# Tuning a nanobody against a histidine kinase

The target is a histidine kinase from the Bacteroidota/Chlorobiota group, possibly just one domain of it, and the binder is a 124-residue nanobody. Every structure and binding outcome here is a computational estimate, and none has been measured.

Target sequence: MASLGELTAGIAHEIQNPLNFVNNFSEVSNELLGEMNDELSKGNHDEAKQIAGDVKQNLEKILHHGKRADGIVKSMLQHSRSSSGQKELTDINTLVDEYLKLAYHGLRAKDKSFNAKFETSFDSNAGKINVVPQNIGRVILNLINNAFYAVSEKQKAEGLTPDAENYEPTVTVSTQKTNSGIEIKVADNGSGIPQKVLEKIFQPFFTTKPTGLGTGLGLSLSYDIVKALGGELKVETKEGEGSVFIISLSLIDTV

Starting nanobody: QVQLVESGGGLVQAGGSLRLSCAASRRLFRHHPTAWFRQAPGKEREFVAKINWKDGSTTYGDSVKGRFTISRDKGKNTVYLQMDSLKPEDTAVYYCAAAPGSKAGTSEEDYDYWGQGTQVTVSS

In silico complex, binder last:
Amino acid sequence: MASLGELTAGIAHEIQNPLNFVNNFSEVSNELLGEMNDELSKGNHDEAKQIAGDVKQNLEKILHHGKRADGIVKSMLQHSRSSSGQKELTDINTLVDEYLKLAYHGLRAKDKSFNAKFETSFDSNAGKINVVPQNIGRVILNLINNAFYAVSEKQKAEGLTPDAENYEPTVTVSTQKTNSGIEIKVADNGSGIPQKVLEKIFQPFFTTKPTGLGTGLGLSLSYDIVKALGGELKVETKEGEGSVFIISLSLIDTV
Amino acid sequence: QVQLVESGGGLVQAGGSLRLSCAASRRLFRHHPTAWFRQAPGKEREFVAKINWKDGSTTYGDSVKGRFTISRDKGKNTVYLQMDSLKPEDTAVYYCAAAPGSKAGTSEEDYDYWGQGTQVTVSS
Repeated sequence: MASLGELTAGIAHEIQNPLNFVNNFSEVSNELLGEMNDELSKGNHDEAKQIAGDVKQNLEKILHHGKRADGIVKSMLQHSRSSSGQKELTDINTLVDEYLKLAYHGLRAKDKSFNAKFETSFDSNAGKINVVPQNIGRVILNLINNAFYAVSEKQKAEGLTPDAENYEPTVTVSTQKTNSGIEIKVADNGSGIPQKVLEKIFQPFFTTKPTGLGTGLGLSLSYDIVKALGGELKVETKEGEGSVFIISLSLIDTV
Repeated sequence: QVQLVESGGGLVQAGGSLRLSCAASRRLFRHHPTAWFRQAPGKEREFVAKINWKDGSTTYGDSVKGRFTISRDKGKNTVYLQMDSLKPEDTAVYYCAAAPGSKAGTSEEDYDYWGQGTQVTVSS
């Protein structure tokens, strides 16, 4: 509620960075094209070809940062739609399984060195819950992506040790029927969340990810969606050992 | 292909010296201010030093001012970080970074090209 001003300022900052790179690579490319023309006038064709290669690489950078800016805009539009749509009786196990596979295959396609594994433990008695499937699906996808990111980062960090332990990056997704509804848990064996930042992880634009890898909107949007459904989003974490994000949905509609 | 390649890291005793090198594959440095950053285990990445290739102007982080010197060799297309009077607190992975255009400051957000890093370990 008091975060509308923070959201606007955070969006401006997050968009400004990729746009600065677009502008700066464009400026350098113009300078390089001037240098290329000078080399052509001197008959230095091999040098001109090398400069053209540098311009081509700059264009690839411009496209990359343009796509970063586009991603931020798309995330913002999804955030503004968080309260829309109609509730449907939804099979939570089916939904969770579909989004887990979507996240896994998406990450593997982007990075062929990605080798985290996932495990599932679905309560067959979880039944159906009255939710907006697209909205809860976005929450589930976000939590799973964060979990895979956390285990991948731990795996990279352990590569700095000469005799590294055999670490198996693992994400575990489970569902369990409760007396009052259902719990969905997304657990990772990553590095966990330091206590000093734990209170901030649900704030808009808060992220510990490097520039370009996260917008900081995912957990704040997830929190808002779960609250709008009358549920809770909690985290249990131990630094160095991992985290468990817990979605509790208290709406019980018997089918 | 634009690549930054660091070298010169290693183990050294406190009070000693090392020189790090950053080489680029093309005329990258002419259009890209170049900086060194470092990251100690469990800490955030820290600005160390920056040099503008064209005019040679330099900027230093407070923790290294007076002990470290950044320089360039136009003939070898290389940027150097001379590290003197090393302390155990200087132990980190050191990264060479470059930013497009002349506007880069001391924030890692300004830099779009990064090397793989080279380890510097200072024993007490």

Numbering runs sequentially along each chain, with no antibody scheme. The starting design rests two loops against the target's helices. In CDR1, Arg26 and Arg27 form salt bridges with target Asp54 and Glu47, while His31 packs on target Val28 and hydrogen-bonds to Glu31 and Glu35. In CDR3, Pro100, Asp112 and Tyr113 gather around target Phe21, Phe25 and Lys61. Each design is made from, and compared with, the best so far, called the parent sequence.

1. With valine in place of Glu109 and histidine in place of Tyr113, both in CDR3, the design ranks level with the parent sequence. Valine keeps the backbone hydrogen bond to target Asn17 and adds packing there, but histidine only grazes target Lys61, where tyrosine packed on both it and Phe25. Gains and losses may cancel, and neither replacement is kept.

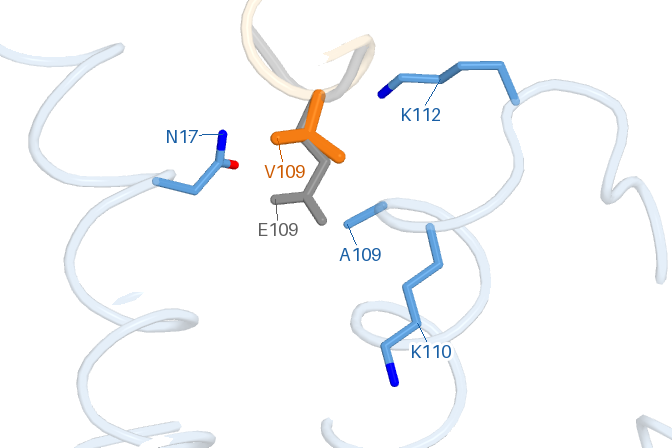
Valine in place of Glu109 near target Asn17, with the old side chain in gray (overlaid on the new pose), the new one in orange and target residues in blue. Each close-up shows one of several predicted models, with close polar atoms joined by dashes; only those that persist from model to model count as bonds in the text.

2. Tyrosine in place of Arg26 in CDR1, with aspartate in place of Glu109, leaves predicted affinity about the same. Tyrosine trades the salt bridge with target Asp54 for packing on Asp54 and Gln57. The bond to target Asn17 survives again, as suits a contact made by the backbone. The parent sequence stays.

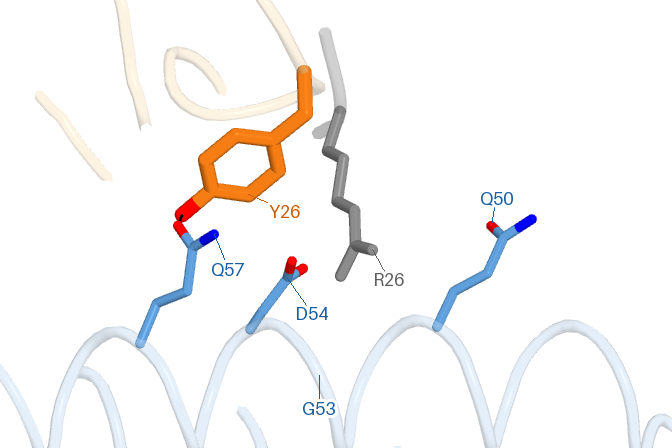
Tyrosine in place of Arg26, beside target Asp54 and Gln57.

3. Leucine in place of Pro100 in CDR3 underperforms in silico and is dropped. Proline packs against target Phe21, Asn24 and Phe25, whereas the leucine design cannot be placed reliably. Both side chains are nonpolar, so this spot seems to need something more, perhaps proline's compact ring or its restraint on the backbone.

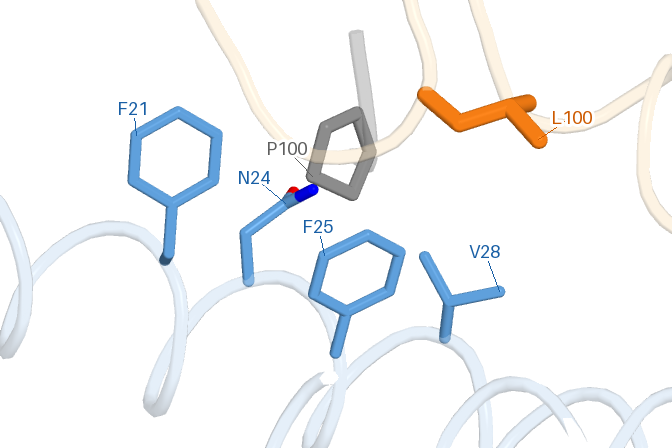
Leucine in place of Pro100, with target Phe21, Asn24 and Phe25.

4. Arginine in place of His31 in CDR1 and glutamate in place of Lys54 in CDR2 make the modelled interaction weaker, and both are discarded. No dependable pose emerges. Arginine may fit poorly where histidine met target Val28, Glu31 and Glu35. Alternatively, although Lys54 had no stable contact, an acid there may be repelled by target Glu31.

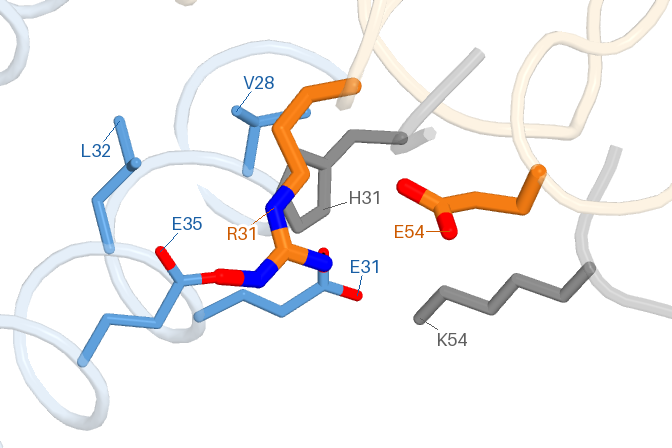
Arginine in place of His31 and glutamate in place of Lys54, with target Val28, Glu31 and Glu35.

5. Glycine in place of Pro100 ranks far lower, so the proline stays. How this design binds is left uncertain. Glycine offers no side chain to target Phe21 and Phe25 and also loosens the backbone, which may be why it costs more than leucine.

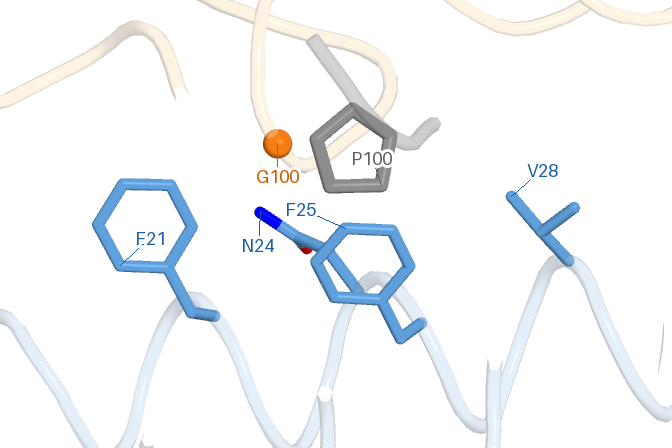
Glycine in place of Pro100, with target Phe21, Asn24 and Phe25.

6. Isoleucine in place of Pro33 in CDR1 is predicted to improve binding, and this design becomes the parent sequence. Neither residue holds a lasting contact with the target, but the binder's Arg27 gains a salt bridge to target Asp54. The benefit is probably indirect, perhaps through the way CDR1 settles.

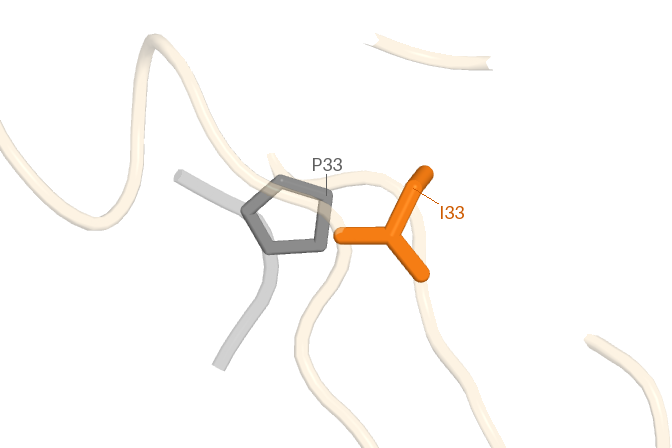
Isoleucine in place of Pro33, with no target residue close enough to draw.

7. This design has tyrosine in place of Arg30 and phenylalanine in place of His31 in CDR1, plus serine in place of Pro100 and isoleucine in place of Tyr111 in CDR3. Predicted affinity falls sharply, and it is set aside with its pose unresolved. The CDR1 rings cannot reproduce Arg30's salt bridge to target Glu35, and phenylalanine lacks His31's hydrogen bonding. Tyr111 only brushed target Phe21, but losing Pro100 could account for much of the drop.

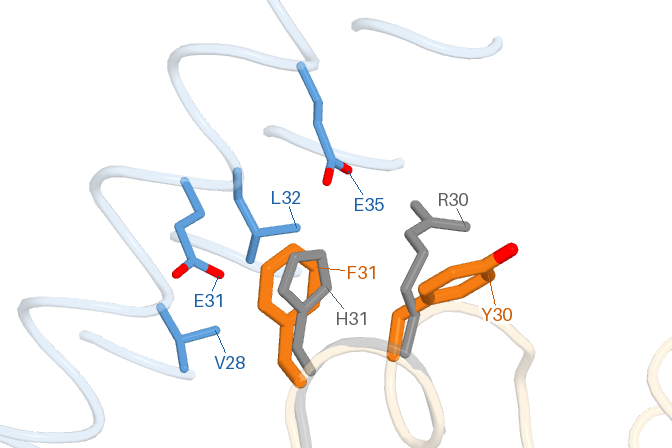
Phenylalanine in place of His31 and tyrosine in place of Arg30, laid onto the earlier pose by target Val28, Glu31 and Glu35.

8. Lysine in place of both His31 and Glu109 makes little difference in silico. Lys31 still packs on target Val28 and Leu32 and forms salt bridges with Glu31 and Glu35, while Lys109 pairs with target Glu14. However, the pose shifts and the binder's Arg27 loses its packing on target Leu32 and Ile51. Extra charge pairs bring no net gain here, and the parent sequence stands.

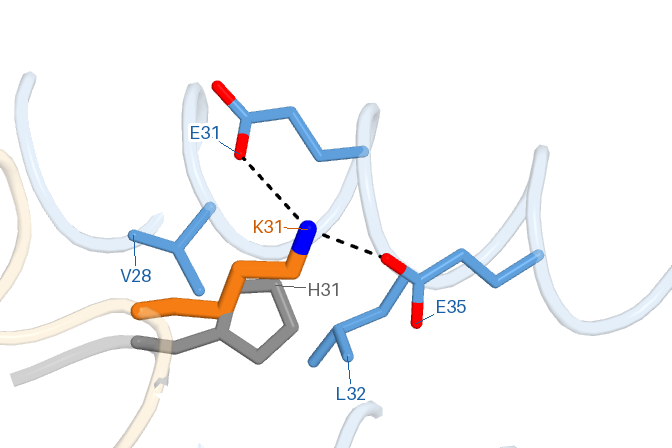
Lysine in place of His31, among target Val28, Glu31, Leu32 and Glu35.

9. Serine in place of Thr34 in CDR1 ranks about the same and is not adopted. Neither side chain engages the target consistently. The binder's Arg27 lets go of target Leu32, Ile51 and Asp54 without apparent cost, suggesting that those contacts are dispensable.

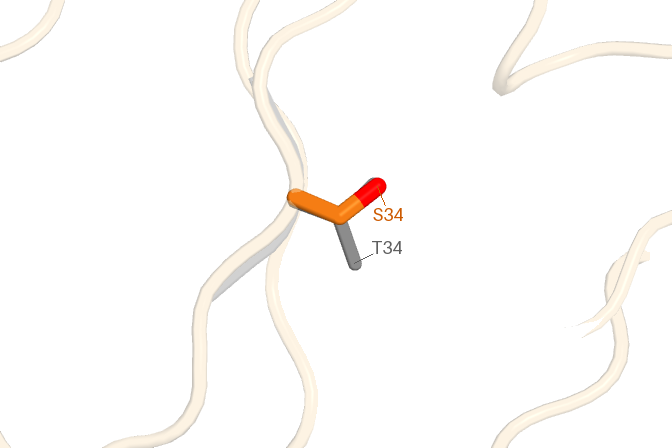
Serine in place of Thr34, with no target residue near enough to show.

10. CDR3 receives arginine in place of Pro100, aspartate in place of Glu109, phenylalanine in place of Tyr111 and asparagine in place of Asp112. The modelled interaction gets much weaker, and none is retained. Without a trustworthy pose, the causes are conjecture: arginine brings bulk and charge to target Phe21 and Phe25, and neutral asparagine cannot keep the salt bridge to target Lys61.

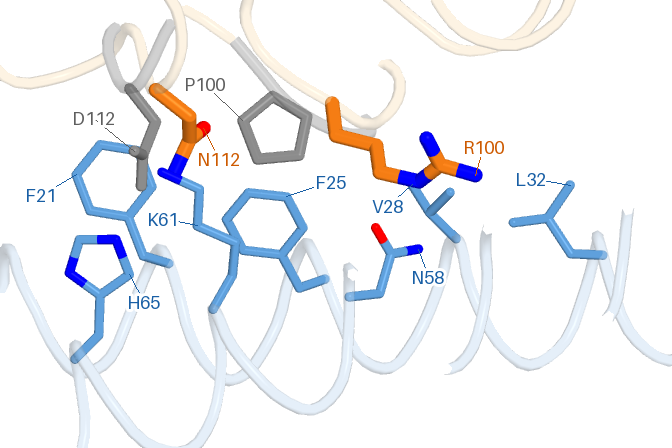
Arginine in place of Pro100 and asparagine in place of Asp112, laid onto the earlier pose near target Phe21, Phe25 and Lys61.

11. Serine in place of Phe29 in CDR1, arginine in place of His31, glutamate in place of Lys54 and alanine in place of Asp112 together underperform by a wide margin in silico. The design has no convincing placement and is dropped. Phe29 had no regular target contact, but the design repeats the unfavorable pair from design 4 and removes the carboxylate that held target Lys61 and His65.

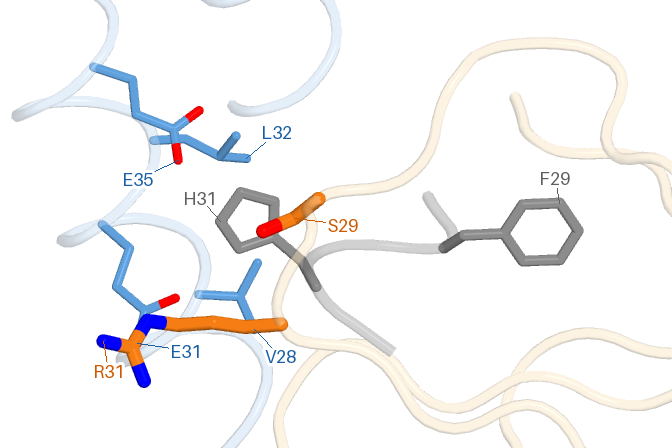
Arginine in place of His31 and serine in place of Phe29, laid onto the earlier pose by target Val28, Glu31 and Glu35.

12. With serine in place of Leu28 in CDR1 and glutamate in place of Asp112, predicted affinity rises, giving a new parent sequence. Serine packs on target Leu32 and Asp54, which leucine never steadily reached. Glutamate keeps aspartate's packing on target Phe21 and Phe25 and its bonds to Lys61 and His65. The binder's salt bridges also rearrange: Arg26 takes target Asp54 from Arg27, which takes target Glu35 from Arg30. Either replacement could be responsible for the gain.

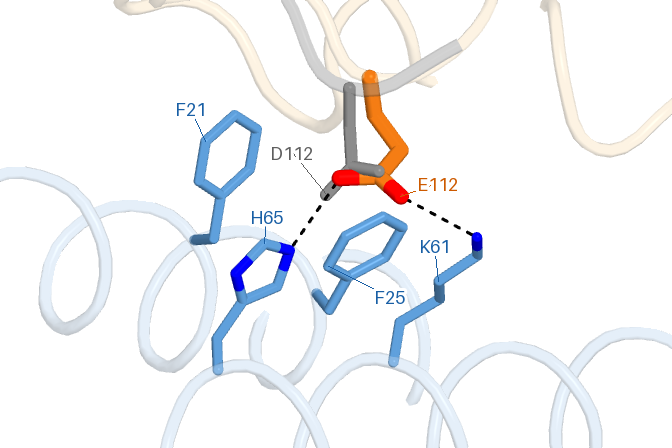
Glutamate in place of Asp112, with target Phe21, Phe25, Lys61 and His65.

13. Glutamine in place of Gly101 in CDR3 is predicted to impair binding severely and is rejected. Glycine only skimmed target Val28. Glutamine packs on target Asn24, but the backbone hydrogen bond from the binder's Pro100 to Asn24 disappears. A side chain here may crowd the helix or disfavor a bend that glycine allows.

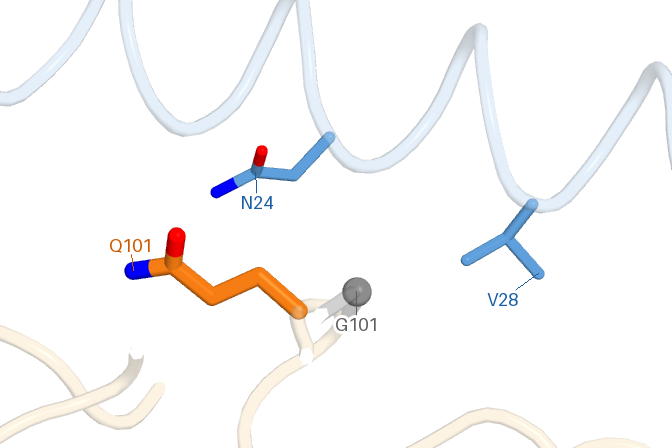
Glutamine in place of Gly101, beside target Asn24 and Val28.

14. Lysine in place of Arg27, isoleucine in place of Phe29 and serine in place of Thr34 in CDR1 come with proline in place of Thr106 in CDR3. The design outperforms the parent sequence in silico and succeeds it. Lysine keeps the salt bridge to target Glu47 but gives up those to Glu35 and Glu39, and the other positions make no persistent contact before or after. The contacts do not explain the gain. Pro100's hydrogen bond to target Asn24 vanishes here too, so its loss alone is unlikely to explain design 13.

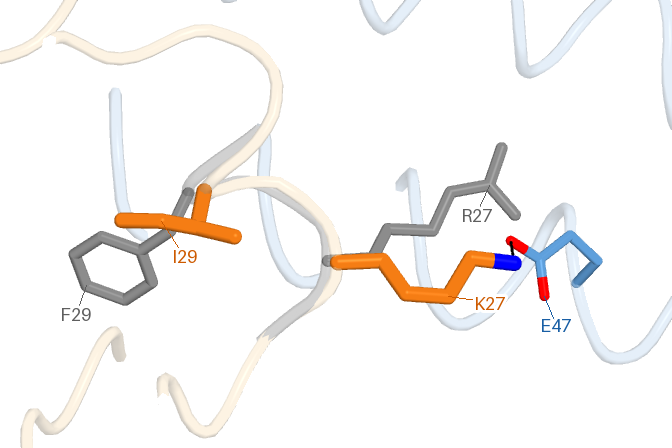
Lysine in place of Arg27 and isoleucine in place of Phe29, with target Glu47 and the old binder overlaid on the new pose.

15. Arginine in place of Lys54, asparagine in place of Lys103 in CDR3, and methionine in place of both Pro100 and Glu112 send the design far down the ranking. Its pose is unreliable, and the parent sequence stays. Arginine could in principle preserve Lys54's salt bridge to target Glu31, and Lys103 had only glancing contacts. The methionines are likelier causes, removing both the ring against target Phe21 and Phe25 and the charge that pairs with Lys61.

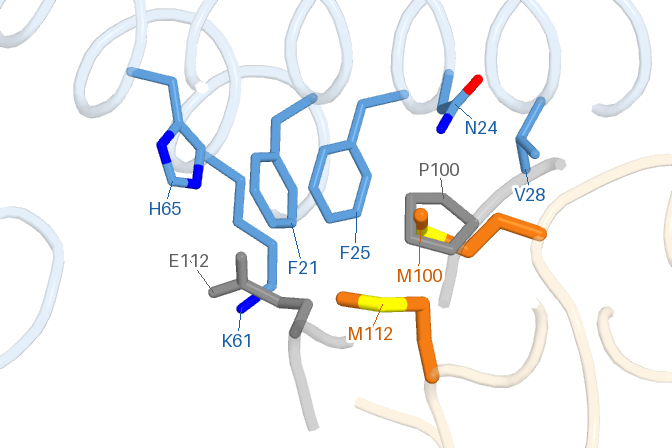
Methionine in place of both Pro100 and Glu112, with target Phe21, Phe25, Lys61 and His65.

16. This design puts methionine in place of Ser28 and, in CDR3, threonine in place of Ser107, leucine in place of Tyr111 and arginine in place of Glu112. Predicted affinity falls steeply, and nothing is carried forward. Methionine loses serine's packing on target Leu32 and Asp54, while positions 107 and 111 have little contact either way. Arginine abandons target Phe21, Phe25, Lys61 and His65 for Asp54, Gln57 and Asn58. The pose shifts and Pro100 leaves target Phe21, so charge reversal plausibly pulls CDR3 off its site.

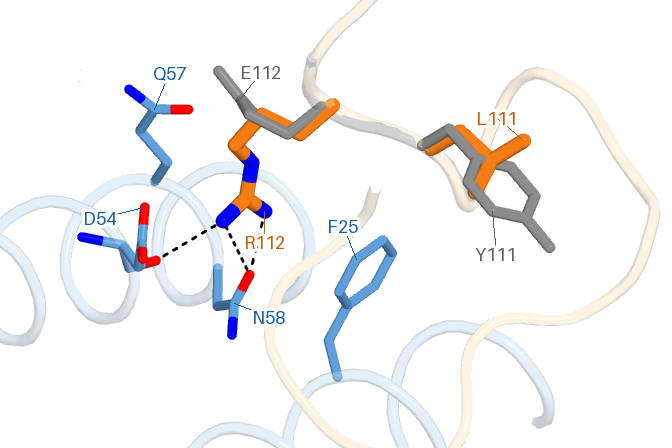
Arginine in place of Glu112 and leucine in place of Tyr111, near target Asp54, Gln57 and Asn58, with the old binder overlaid on the new pose.

The best overall is design 14, which ranks far higher than the start and has a confidently predicted interface. Its accumulated replacements are Lys27, Ser28, Ile29, Ile33, Ser34, Pro106 and Glu112.

Final nanobody: QVQLVESGGGLVQAGGSLRLSCAASRKSIRHHISAWFRQAPGKEREFVAKINWKDGSTTYGDSVKGRFTISRDKGKNTVYLQMDSLKPEDTAVYYCAAAPGSKAGPSEEDYEYWGQGTQVTVSS

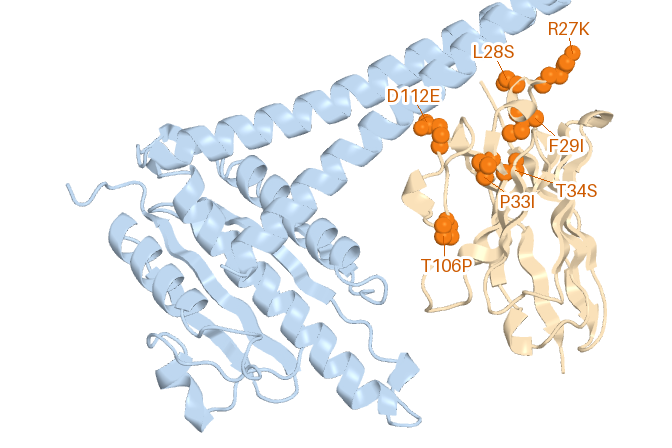
The final complex, with the target in pale blue, the binder in pale orange and side chains that differ from the start as orange spheres.

In CDR3, the predictions favor proline at position 100 against target Phe21, Asn24 and Phe25, followed by glycine at 101. They also favor an acid at 112 to meet target Lys61 and His65, though every design that removed it carried other replacements too. Tyr113 adds packing on this patch, while position 109 accepts varied side chains, probably because its backbone holds target Asn17.

Toward the target's acidic stretch, the models prefer basic residues at binder positions 26, 27 and 54, facing target Asp54, Glu47 and Glu31, although tyrosine is tolerated at 26. Position 31 suits histidine or lysine, which can both pack and bond to target glutamates. Small serine fits at 28, and isoleucine at 33 appears to help indirectly. On these predictions, the things to avoid are replacing Pro100, enlarging Gly101, neutralizing or reversing the charge at 112, and combining arginine at 31 with glutamate at 54.